Researcher: How does an antibody grip a site where a run of acidic residues lies beside strands bearing both hydrophobic side chains and arginines? The target is a TonB C-terminal domain-containing protein from Candidatus Desantisbacteria.

Its sequence is: MGEAGGKGMTEQAEEEIIADVSDLDSPIRVIKYIGVECPFLSYKGMKGLILLKILIDGDGNPVRIEIIRNDLEQFPSFSENAIKAVRKWQFSKPMINNSPVCVWYILPIRFKG

The starting antibody Fv is: VH: EVQLVQSGAEVKKPGSSVKVSCKASGGTLNDYPASWVRQAPGQGLEWMGGILIVLDLVNYAQKFQGRVTITADESTSTAYMELSSLRSEDTAVYYCARGFDGLLTAFSGLDSWGQGTLVTVSS VL: NFMLTQPHSVSESPGKTVTISCTRSSGNIGSNNIYWYQQRPGSAPTTVIYRRNKRPSGVPDRFSGSIDSSSNSASLTISGLKTEDEADYYCQSRDRSLKSMVFGGGTKLTVL

This is the structural model for those sequences.
Amino acid sequence: MGEAGGKGMTEQAEEEIIADVSDLDSPIRVIKYIGVECPFLSYKGMKGLILLKILIDGDGNPVRIEIIRNDLEQFPSFSENAIKAVRKWQFSKPMINNSPVCVWYILPIRFKG
Amino acid sequence: EVQLVQSGAEVKKPGSSVKVSCKASGGTLNDYPASWVRQAPGQGLEWMGGILIVLDLVNYAQKFQGRVTITADESTSTAYMELSSLRSEDTAVYYCARGFDGLLTAFSGLDSWGQGTLVTVSS
Amino acid sequence: NFMLTQPHSVSESPGKTVTISCTRSSGNIGSNNIYWYQQRPGSAPTTVIYRRNKRPSGVPDRFSGSIDSSSNSASLTISGLKTEDEADYYCQSRDRSLKSMVFGGGTKLTVL
């Protein structure tokens, strides 16, 4: 199978099994947190919002991270270090009717200057 | 506790438009689903549409598609609903309300409600 | 694509318990979260139950929500009725296919 066919089929399978976060029994919570420290100290006064779209599996692991808004894209270390930190996070298990599901979760990271 | 403060009551003629504002204080609308719900006199609640400001994501109820426009100003944490081609049956109280769970891609349930804005459409 | 049907009115005496039903016309009631709103005359609605059976801060524990899969309905139960509970009550769920909110028709609760 070609690259286009294989990639499209994988994404279709993930979309079929990915639940809507609004249907979860309980909201997603961060259980294990690693701070995003270095670039914030280097860029005093910077303000902006970064939105990460995070695919969370049934065990609460972040398995895919996409940037869907980046007010600070001219300074790539902000988003790069945020993604590095979030990859090490643990989330609560997403459940519908007490069964584990996968969900997309949107995480806001605010830089207040 | 967030409070949603809406613009004042309006009297409009048929065929005109109305624009109602909803401003958050003590919190923000920007990264919560925000909805517009109306209630005609003696009638029930009816969802019109909603916005997620930081994503610029807007959904409209089918009934209002083509007549309702929902916009926002992120810097002031204010949402707007404009209803055009007004008719007498558009006489209602219009509420804004904010959802429970931060950033969502869907409009599910409502937590905080504005005080309502009476719009009267009469000739 | 579905409706939520509520009784038009219910009544009960102070101190007693009342149950307000909310029946879904198609699809499984348990597949989506259910929300309940209280609206006193002349006032904006307030949320008394979210996500099927949870209470917001400040809502007394005499308000409870439940699901009955066999009747495809949700229920709001108010025990220890007080005269201040006299209001209209609306259930609400999300229509996932239309990405919209669906409200029940509302129930007028009278406390005699």
């Amino acid at each position: 199978m070609g690259e286009a066919g294989g990639k499209g089929m994988t994404e279709q399978a993930e979309e079929e099994i990915i639940a809507d976060v609004s249907d979860l029994d309980s909201p997603i919570r961060v259980i294990k947190y690693i701070g995003v420290e270095c670039p914030f100290l280097s860029y005093k006064g910077m303000k902006g919002l970064i939105l990460l779209k995070i695919l969370i599996d049934g065990d609460g692991n972040p398995v895919r991270i996409e940037i869907i808004r980046n007010d600070l894209e001219q300074f790539p270390s902000f988003s790069e270090n945020a993604i590095k930190a979030v990859r090490k996070w643990q989330f609560s298990k997403p459940m519908i009717n007490n069964s584990p599901v996968c969900v997309w979760y949107i995480l806001p990271i605010r830089f207040k200057g | 506790e967030v409070q949603l403060v809406q613009s004042g009551a309006e009297v409009k003629k048929p065929g005109s438009s109305v624009k109602v504002s909803c401003k958050a204080s003590g919190g923000t609308l920007n990264d919560y689903p925000a909805s517009w719900v109306r209630q005609a006199p003696g009638q029930g609640l009816e969802w019109m549409g909603g916005i997620l400001i930081v994503l610029d994501l807007v959904n409209y109820a089918q009934k209002f598609q083509g007549r309702v426009t929902i916009t926002a100003d992120e810097s002031t944490s204010t949402a707007y609903m404009e209803l055009s081609s007004l008719r007498s049956e558009d006489t209602a109280v219009y509420y804004c309300a904010r959802g429970f769970d931060g950033l969502l891609t869907a409009f599910s349930g409502l937590d905080s409600w504005g005080q309502g804005t009476l719009v009267t459409v009469s000739s | 694509n579905f409706m939520l049907t509520q009784p038009h009115s219910v009544s009960e005496s102070p101190g007693k318990t009342v149950t307000i039903s909310c029946t879904r016309s198609s699809g499984n009631i348990g597949s989506n979260n259910i929300y309940w709103y209280q609206q006193r005359p002349g006032s904006a609605p307030t949320t008394v139950i979210y996500r099927r059976n949870k209470r917001p801060s400040g809502v007394p524990d005499r308000f409870s929500g439940s699901i009955d899969s066999s009747s495809n309905s949700a229920s709001l139960t108010i025990s220890g009725l007080k005269t201040e509970d006299e209001a209209d009550y609306y259930c609400q769920s999300r229509d996932r296919s239309l990405k919209s909110m669906v409200f029940g028709g509302g129930t007028k609760l009278t406390v005699l």

Modeller: Every structure and outcome here is a computed prediction, and none is a measurement. HC and LC mark the binder's heavy and light chains, each numbered sequentially. Each candidate is compared with the incumbent, the best design so far.

Researcher: What comes of HC Pro33Gly in CDR-H1 with LC Arg96Lys in CDR-L3?

Modeller: The pair ranks about level, so the starting design stays. HC position 33 has no lasting target contact either way. LC Lys96 trades packing against target Asp20 for a salt bridge to Asp23.

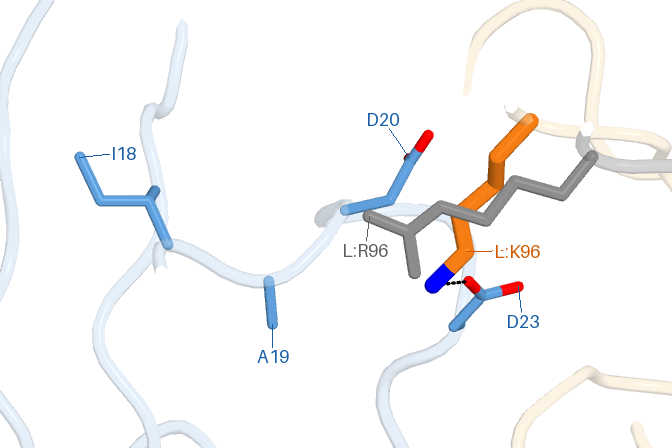
LC Arg96Lys near target Asp20 and Asp23, with the old side chain gray, the new orange and target residues blue. Each close-up shows one of several predicted models, with close polar atoms joined by dashes; the text counts only contacts that most of the models share.

Researcher: And HC Asp101Ser, in CDR-H3?

Modeller: It is predicted to weaken binding. The aspartate only grazes target Pro27, and the candidate cannot be placed reliably, so the contacts leave the loss unexplained.

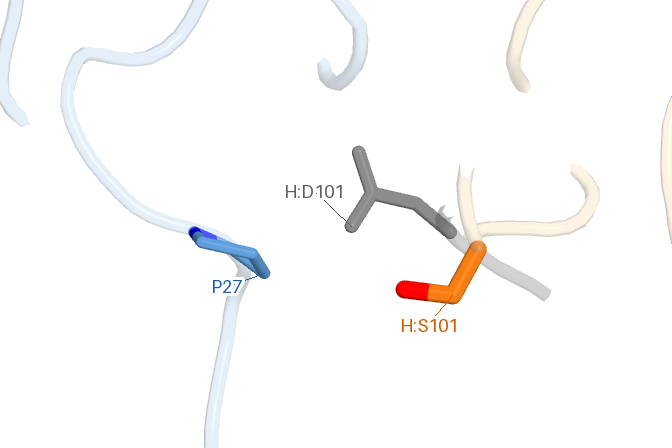
HC Asp101Ser beside target Pro27.

Researcher: How does LC Gly30Arg fare in CDR-L1?

Modeller: It ranks worse. Either residue just brushes target Asn97, but nearby LC Asn32 and Asn33 lose hydrogen bonds to target Asp23 and the Ser22 backbone, respectively. Arginine may unsettle the loop.

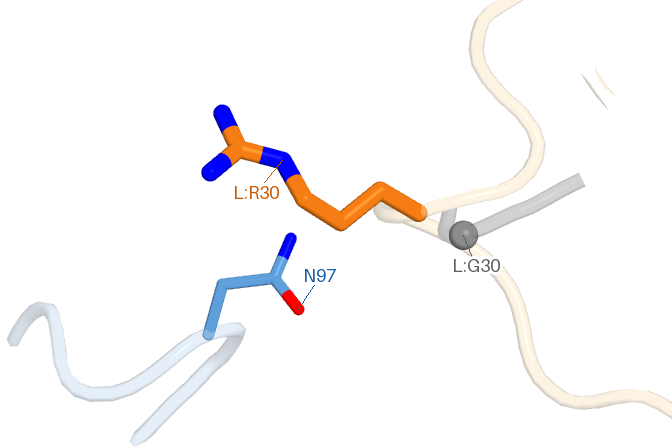
LC Gly30Arg beside target Asn97.

Researcher: What about HC Thr105Pro in CDR-H3?

Modeller: That is a large predicted loss. Threonine scarcely reaches target Ile106, and the proline candidate has no dependable placement. Proline removes a backbone NH and restricts the chain, which might distort this loop.

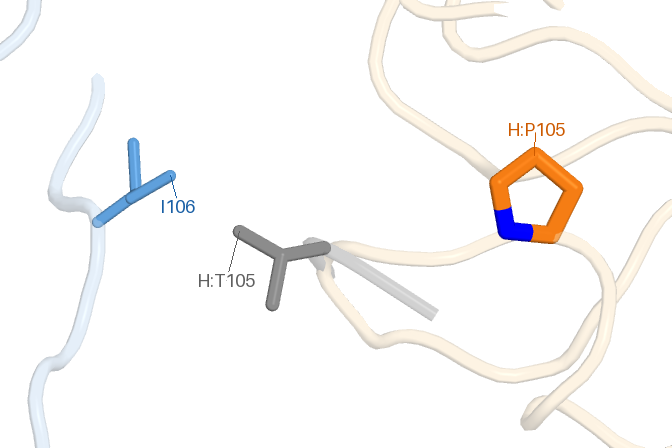
HC Thr105Pro overlaid on the incumbent's pose, near target Ile106.

Researcher: What does HC Asp31Gln do in CDR-H1?

Modeller: The calculation disfavors it. Aspartate forms a salt bridge with target Arg110, which neutral glutamine cannot reproduce. That is the likely cost, though the new geometry is uncertain.

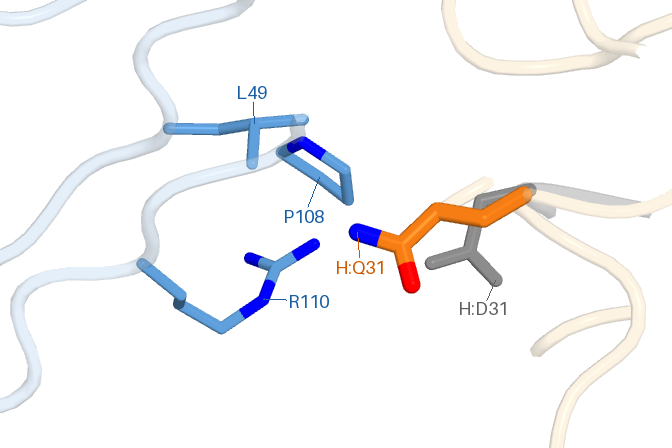
HC Asp31Gln with target Leu49, Pro108 and Arg110.

Researcher: Suppose LC Asn33Glu in CDR-L1 comes with LC Arg94Ile in CDR-L3?

Modeller: Together they rank far worse. LC Asn33 hydrogen-bonds to the backbone of target Ser22 and Leu24, while LC Arg94 pairs with target Asp20 and Asp23. No trustworthy pose emerges afterward. Adding negative charge and removing positive charge probably suits this acidic stretch poorly, but neither mutation can be blamed alone.

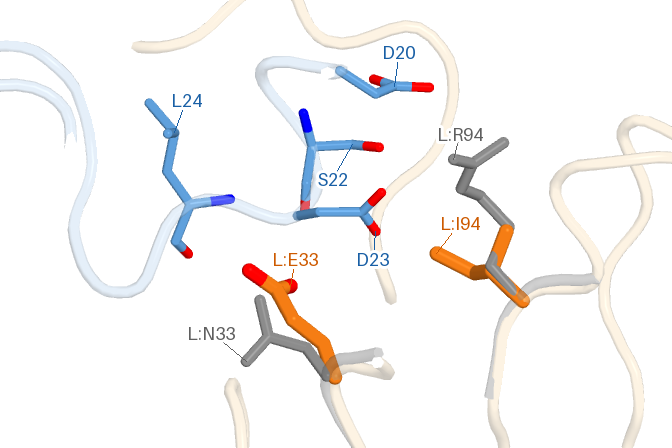
LC Asn33Glu and Arg94Ile overlaid on the incumbent's pose, with target Asp20, Ser22, Asp23 and Leu24.

Researcher: And LC Arg51Ser, in CDR-L2?

Modeller: It is predicted to be harmless, though the incumbent stays. Arginine bonds to the backbone of target Leu24 and Asp25 and rests against Ser26 and Pro27. Serine hardly reaches that loop, but new packing elsewhere, including LC Tyr50 against target Pro27, may compensate.

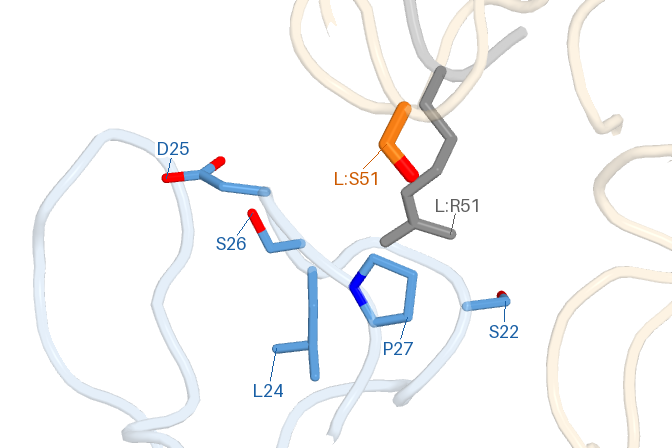
LC Arg51Ser with target Leu24, Asp25, Ser26 and Pro27.

Researcher: What happens with LC Asn32Asp in CDR-L1?

Modeller: Binding is predicted to weaken sharply. Asparagine hydrogen-bonds to target Asp23. The candidate's pose is unresolved, but replacing a donor with a carboxylate beside another carboxylate plausibly brings repulsion.

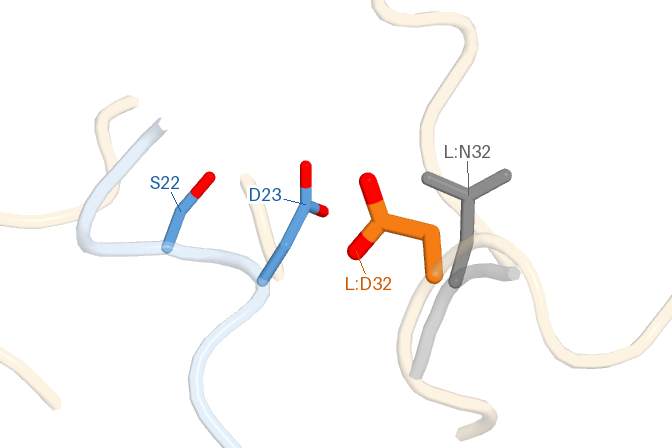
LC Asn32Asp overlaid on the incumbent's pose, near target Ser22 and Asp23.

Researcher: How about LC Arg51Ile?

Modeller: The ranking is essentially unchanged, and so is the incumbent. Isoleucine lies against target Asp25 and Pro27 without arginine's hydrogen bonds. As with serine, those bonds appear dispensable.

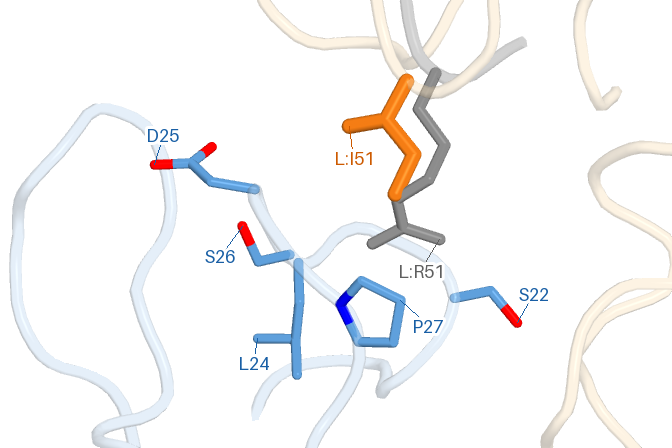
LC Arg51Ile with target Leu24, Asp25, Ser26 and Pro27.

Researcher: What does LC Arg94Tyr do?

Modeller: It is predicted to be harmful. The salt bridges to target Asp20 and Asp23 disappear, and tyrosine finds no stable partner. Contacts gained elsewhere, such as HC Ser108 against target Ser22, apparently fall short of replacing them.

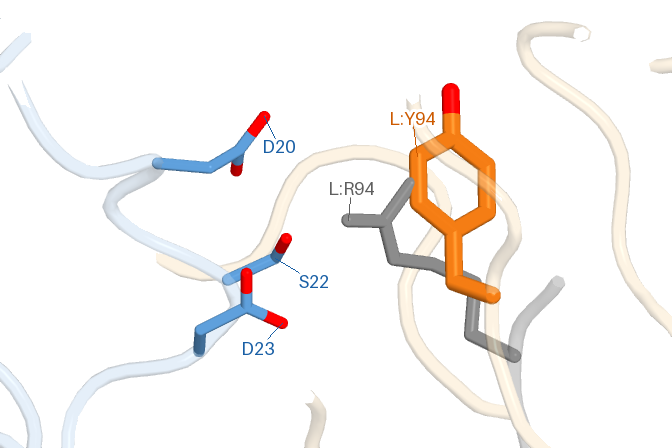
LC Arg94Tyr with target Asp20, Ser22 and Asp23.

Researcher: And LC Asn32His?

Modeller: This is a predicted gain, and it becomes the incumbent. Histidine keeps the hydrogen bond to target Asp23 and also packs against that residue. A donor with a broader surface seems to suit the position where aspartate fares so badly.

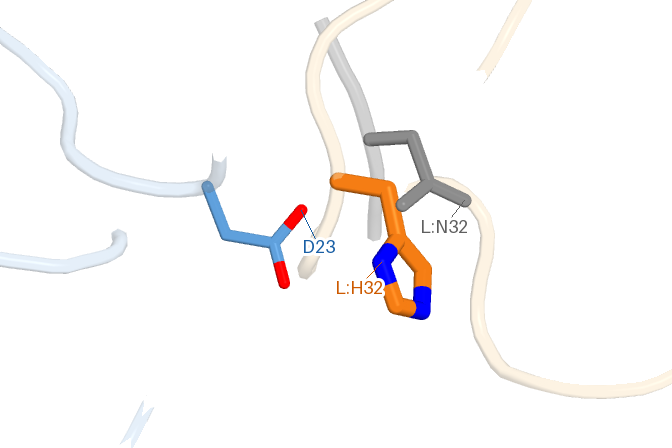
LC Asn32His beside target Asp23.

Researcher: What about HC Leu104Ala in CDR-H3 together with LC Arg96Lys?

Modeller: The calculation favors the pair, and both carry forward. HC position 104 gives up packing on target Ile106 and sits loosely by Asp20, Val21 and Ser22, while HC Thr105 gains hydrogen bonds to target Asp20. LC position 96 leaves its salt bridge with target Asp20, keeps its bond to the Ile18 backbone, and adds bonds to the Glu15 and Glu16 backbones. Meanwhile, LC His32 loses target Asp23 and LC Arg94 loses target Asp20. The smaller alanine may let CDR-H3 resettle, but neither mutation is tested alone.

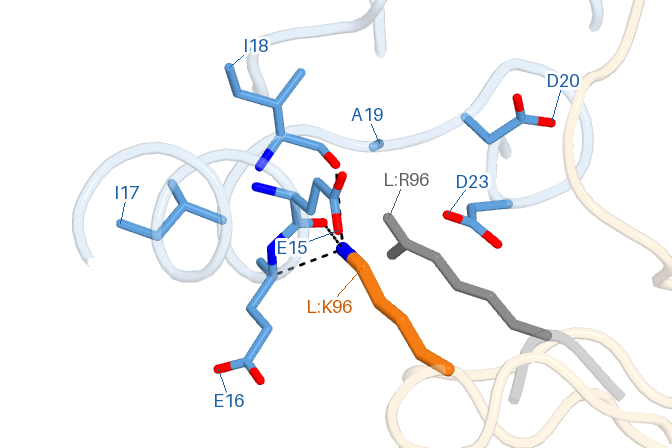
LC Arg96Lys with target Glu15, Glu16, Ile18 and Asp20.

Researcher: How does LC Arg52Lys fare in CDR-L2?

Modeller: It makes little predicted difference and is not kept. A salt bridge to target Asp25 gives way to a hydrogen bond with Asn97. LC His32 regains its bond to target Asp23 while other hydrogen bonds drop out, so the changes may cancel.

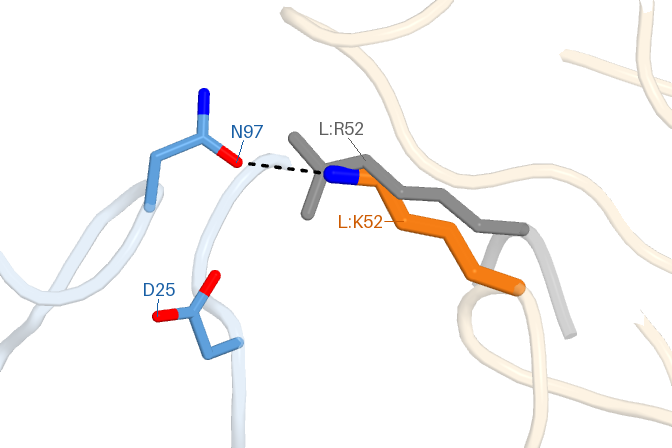
LC Arg52Lys with target Asp25 and Asn97.

Researcher: And HC Gly102Pro, in CDR-H3?

Modeller: It is predicted to strengthen binding and joins the incumbent. Neither residue touches the target consistently, so contacts offer no explanation. Proline might stiffen the loop in a useful shape here, unlike at HC position 105.

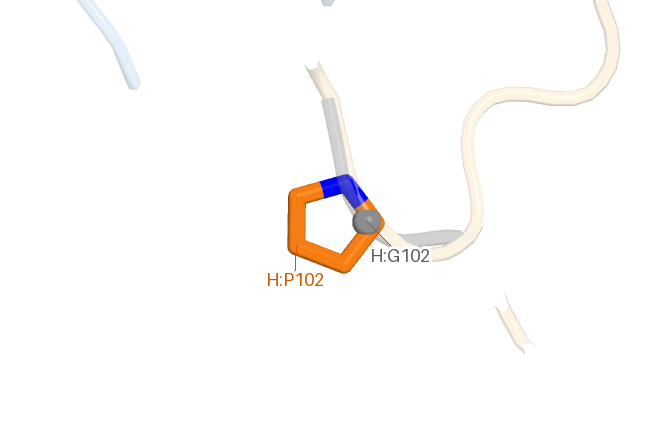
HC Gly102Pro, with no target residue close enough to draw.

Researcher: What comes of LC Gly30Leu with LC Arg94Asn?

Modeller: They roughly tie with the incumbent, which stays. Leucine packs against target Asn97 in place of glycine's backbone hydrogen bond, while asparagine gives up the salt bridge to target Asp23. Leucine may offset that loss, or LC Arg94 may matter less now that it no longer pairs with target Asp20.

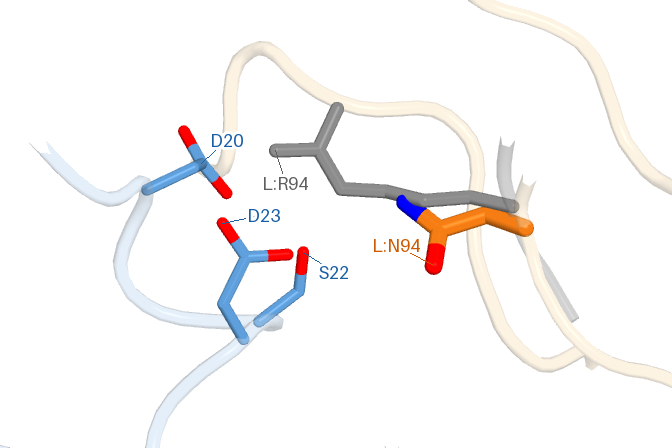
LC Arg94Asn with target Asp20, Ser22 and Asp23.

Researcher: What about HC Val54Trp in CDR-H2?

Modeller: It ranks worse and is dropped. Valine nestles against target Leu49 and Leu51, with a backbone hydrogen bond to Arg69. Tryptophan only skims target Leu51 and Ile106. HC Leu55 also loses its packing, and HC Glu74 its salt bridge to target Arg69, suggesting that the bulky ring pushes this region away.

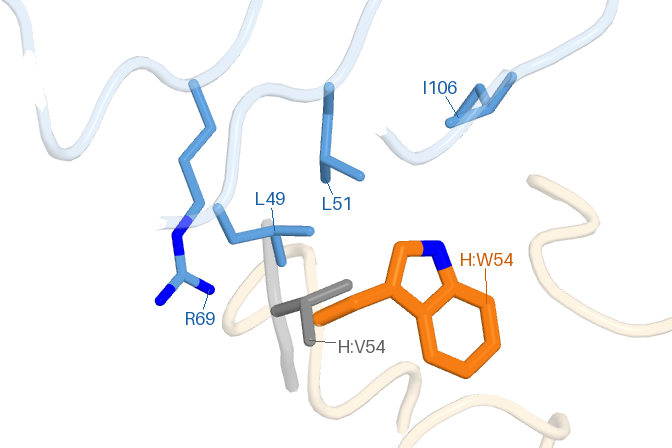
HC Val54Trp with target Leu49, Leu51, Arg69 and Ile106.

Researcher: Which design is best overall?

Modeller: The one carrying HC Gly102Pro, HC Leu104Ala, LC Asn32His and LC Arg96Lys. It ranks far better than the start, with a confidently predicted interface.

Its sequence is: VH: EVQLVQSGAEVKKPGSSVKVSCKASGGTLNDYPASWVRQAPGQGLEWMGGILIVLDLVNYAQKFQGRVTITADESTSTAYMELSSLRSEDTAVYYCARGFDPLATAFSGLDSWGQGTLVTVSS VL: NFMLTQPHSVSESPGKTVTISCTRSSGNIGSHNIYWYQQRPGSAPTTVIYRRNKRPSGVPDRFSGSIDSSSNSASLTISGLKTEDEADYYCQSRDKSLKSMVFGGGTKLTVL

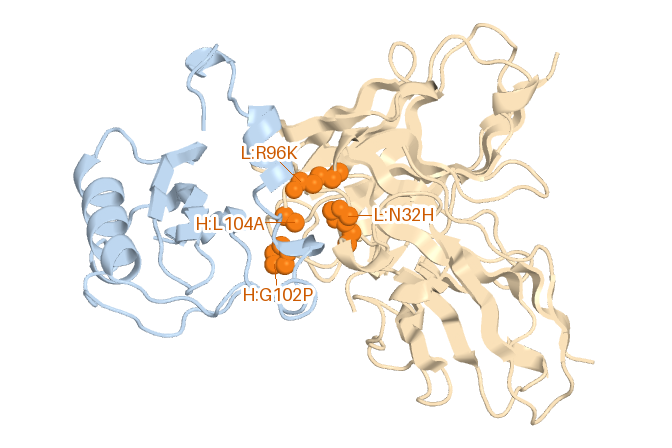
The final complex, with the target pale blue, the binder pale orange and side chains that differ from the start as orange spheres.

Researcher: So what does this target want from a binder?

Modeller: On the strands, the predictions favor modestly sized aliphatic side chains: HC Val54, Leu55 and Leu103 cover target Leu49, Leu51, Ile68, Ile106 and Pro108. Acidic partners flank them, with HC Asp31 meeting target Arg110 and framework HC Glu74 meeting target Arg69.

Along the acidic stretch, they favor hydrogen-bond donors and positive charge. LC His32 and Arg94 engage target Asp23, HC Thr105 and Ala106 hold target Asp20, and LC Asn33 and Lys96 bond to the target backbone. In CDR-H3, HC Pro102 is favored, as is HC Ala104 when paired with LC Lys96. LC positions 51 and 52 tolerate the replacements tried.

The predictions argue against acidic side chains facing target Asp23, tryptophan at HC 54, proline at HC 105, arginine at LC 30 and tyrosine at LC 94, and they favor keeping HC Asp31 and Asp101.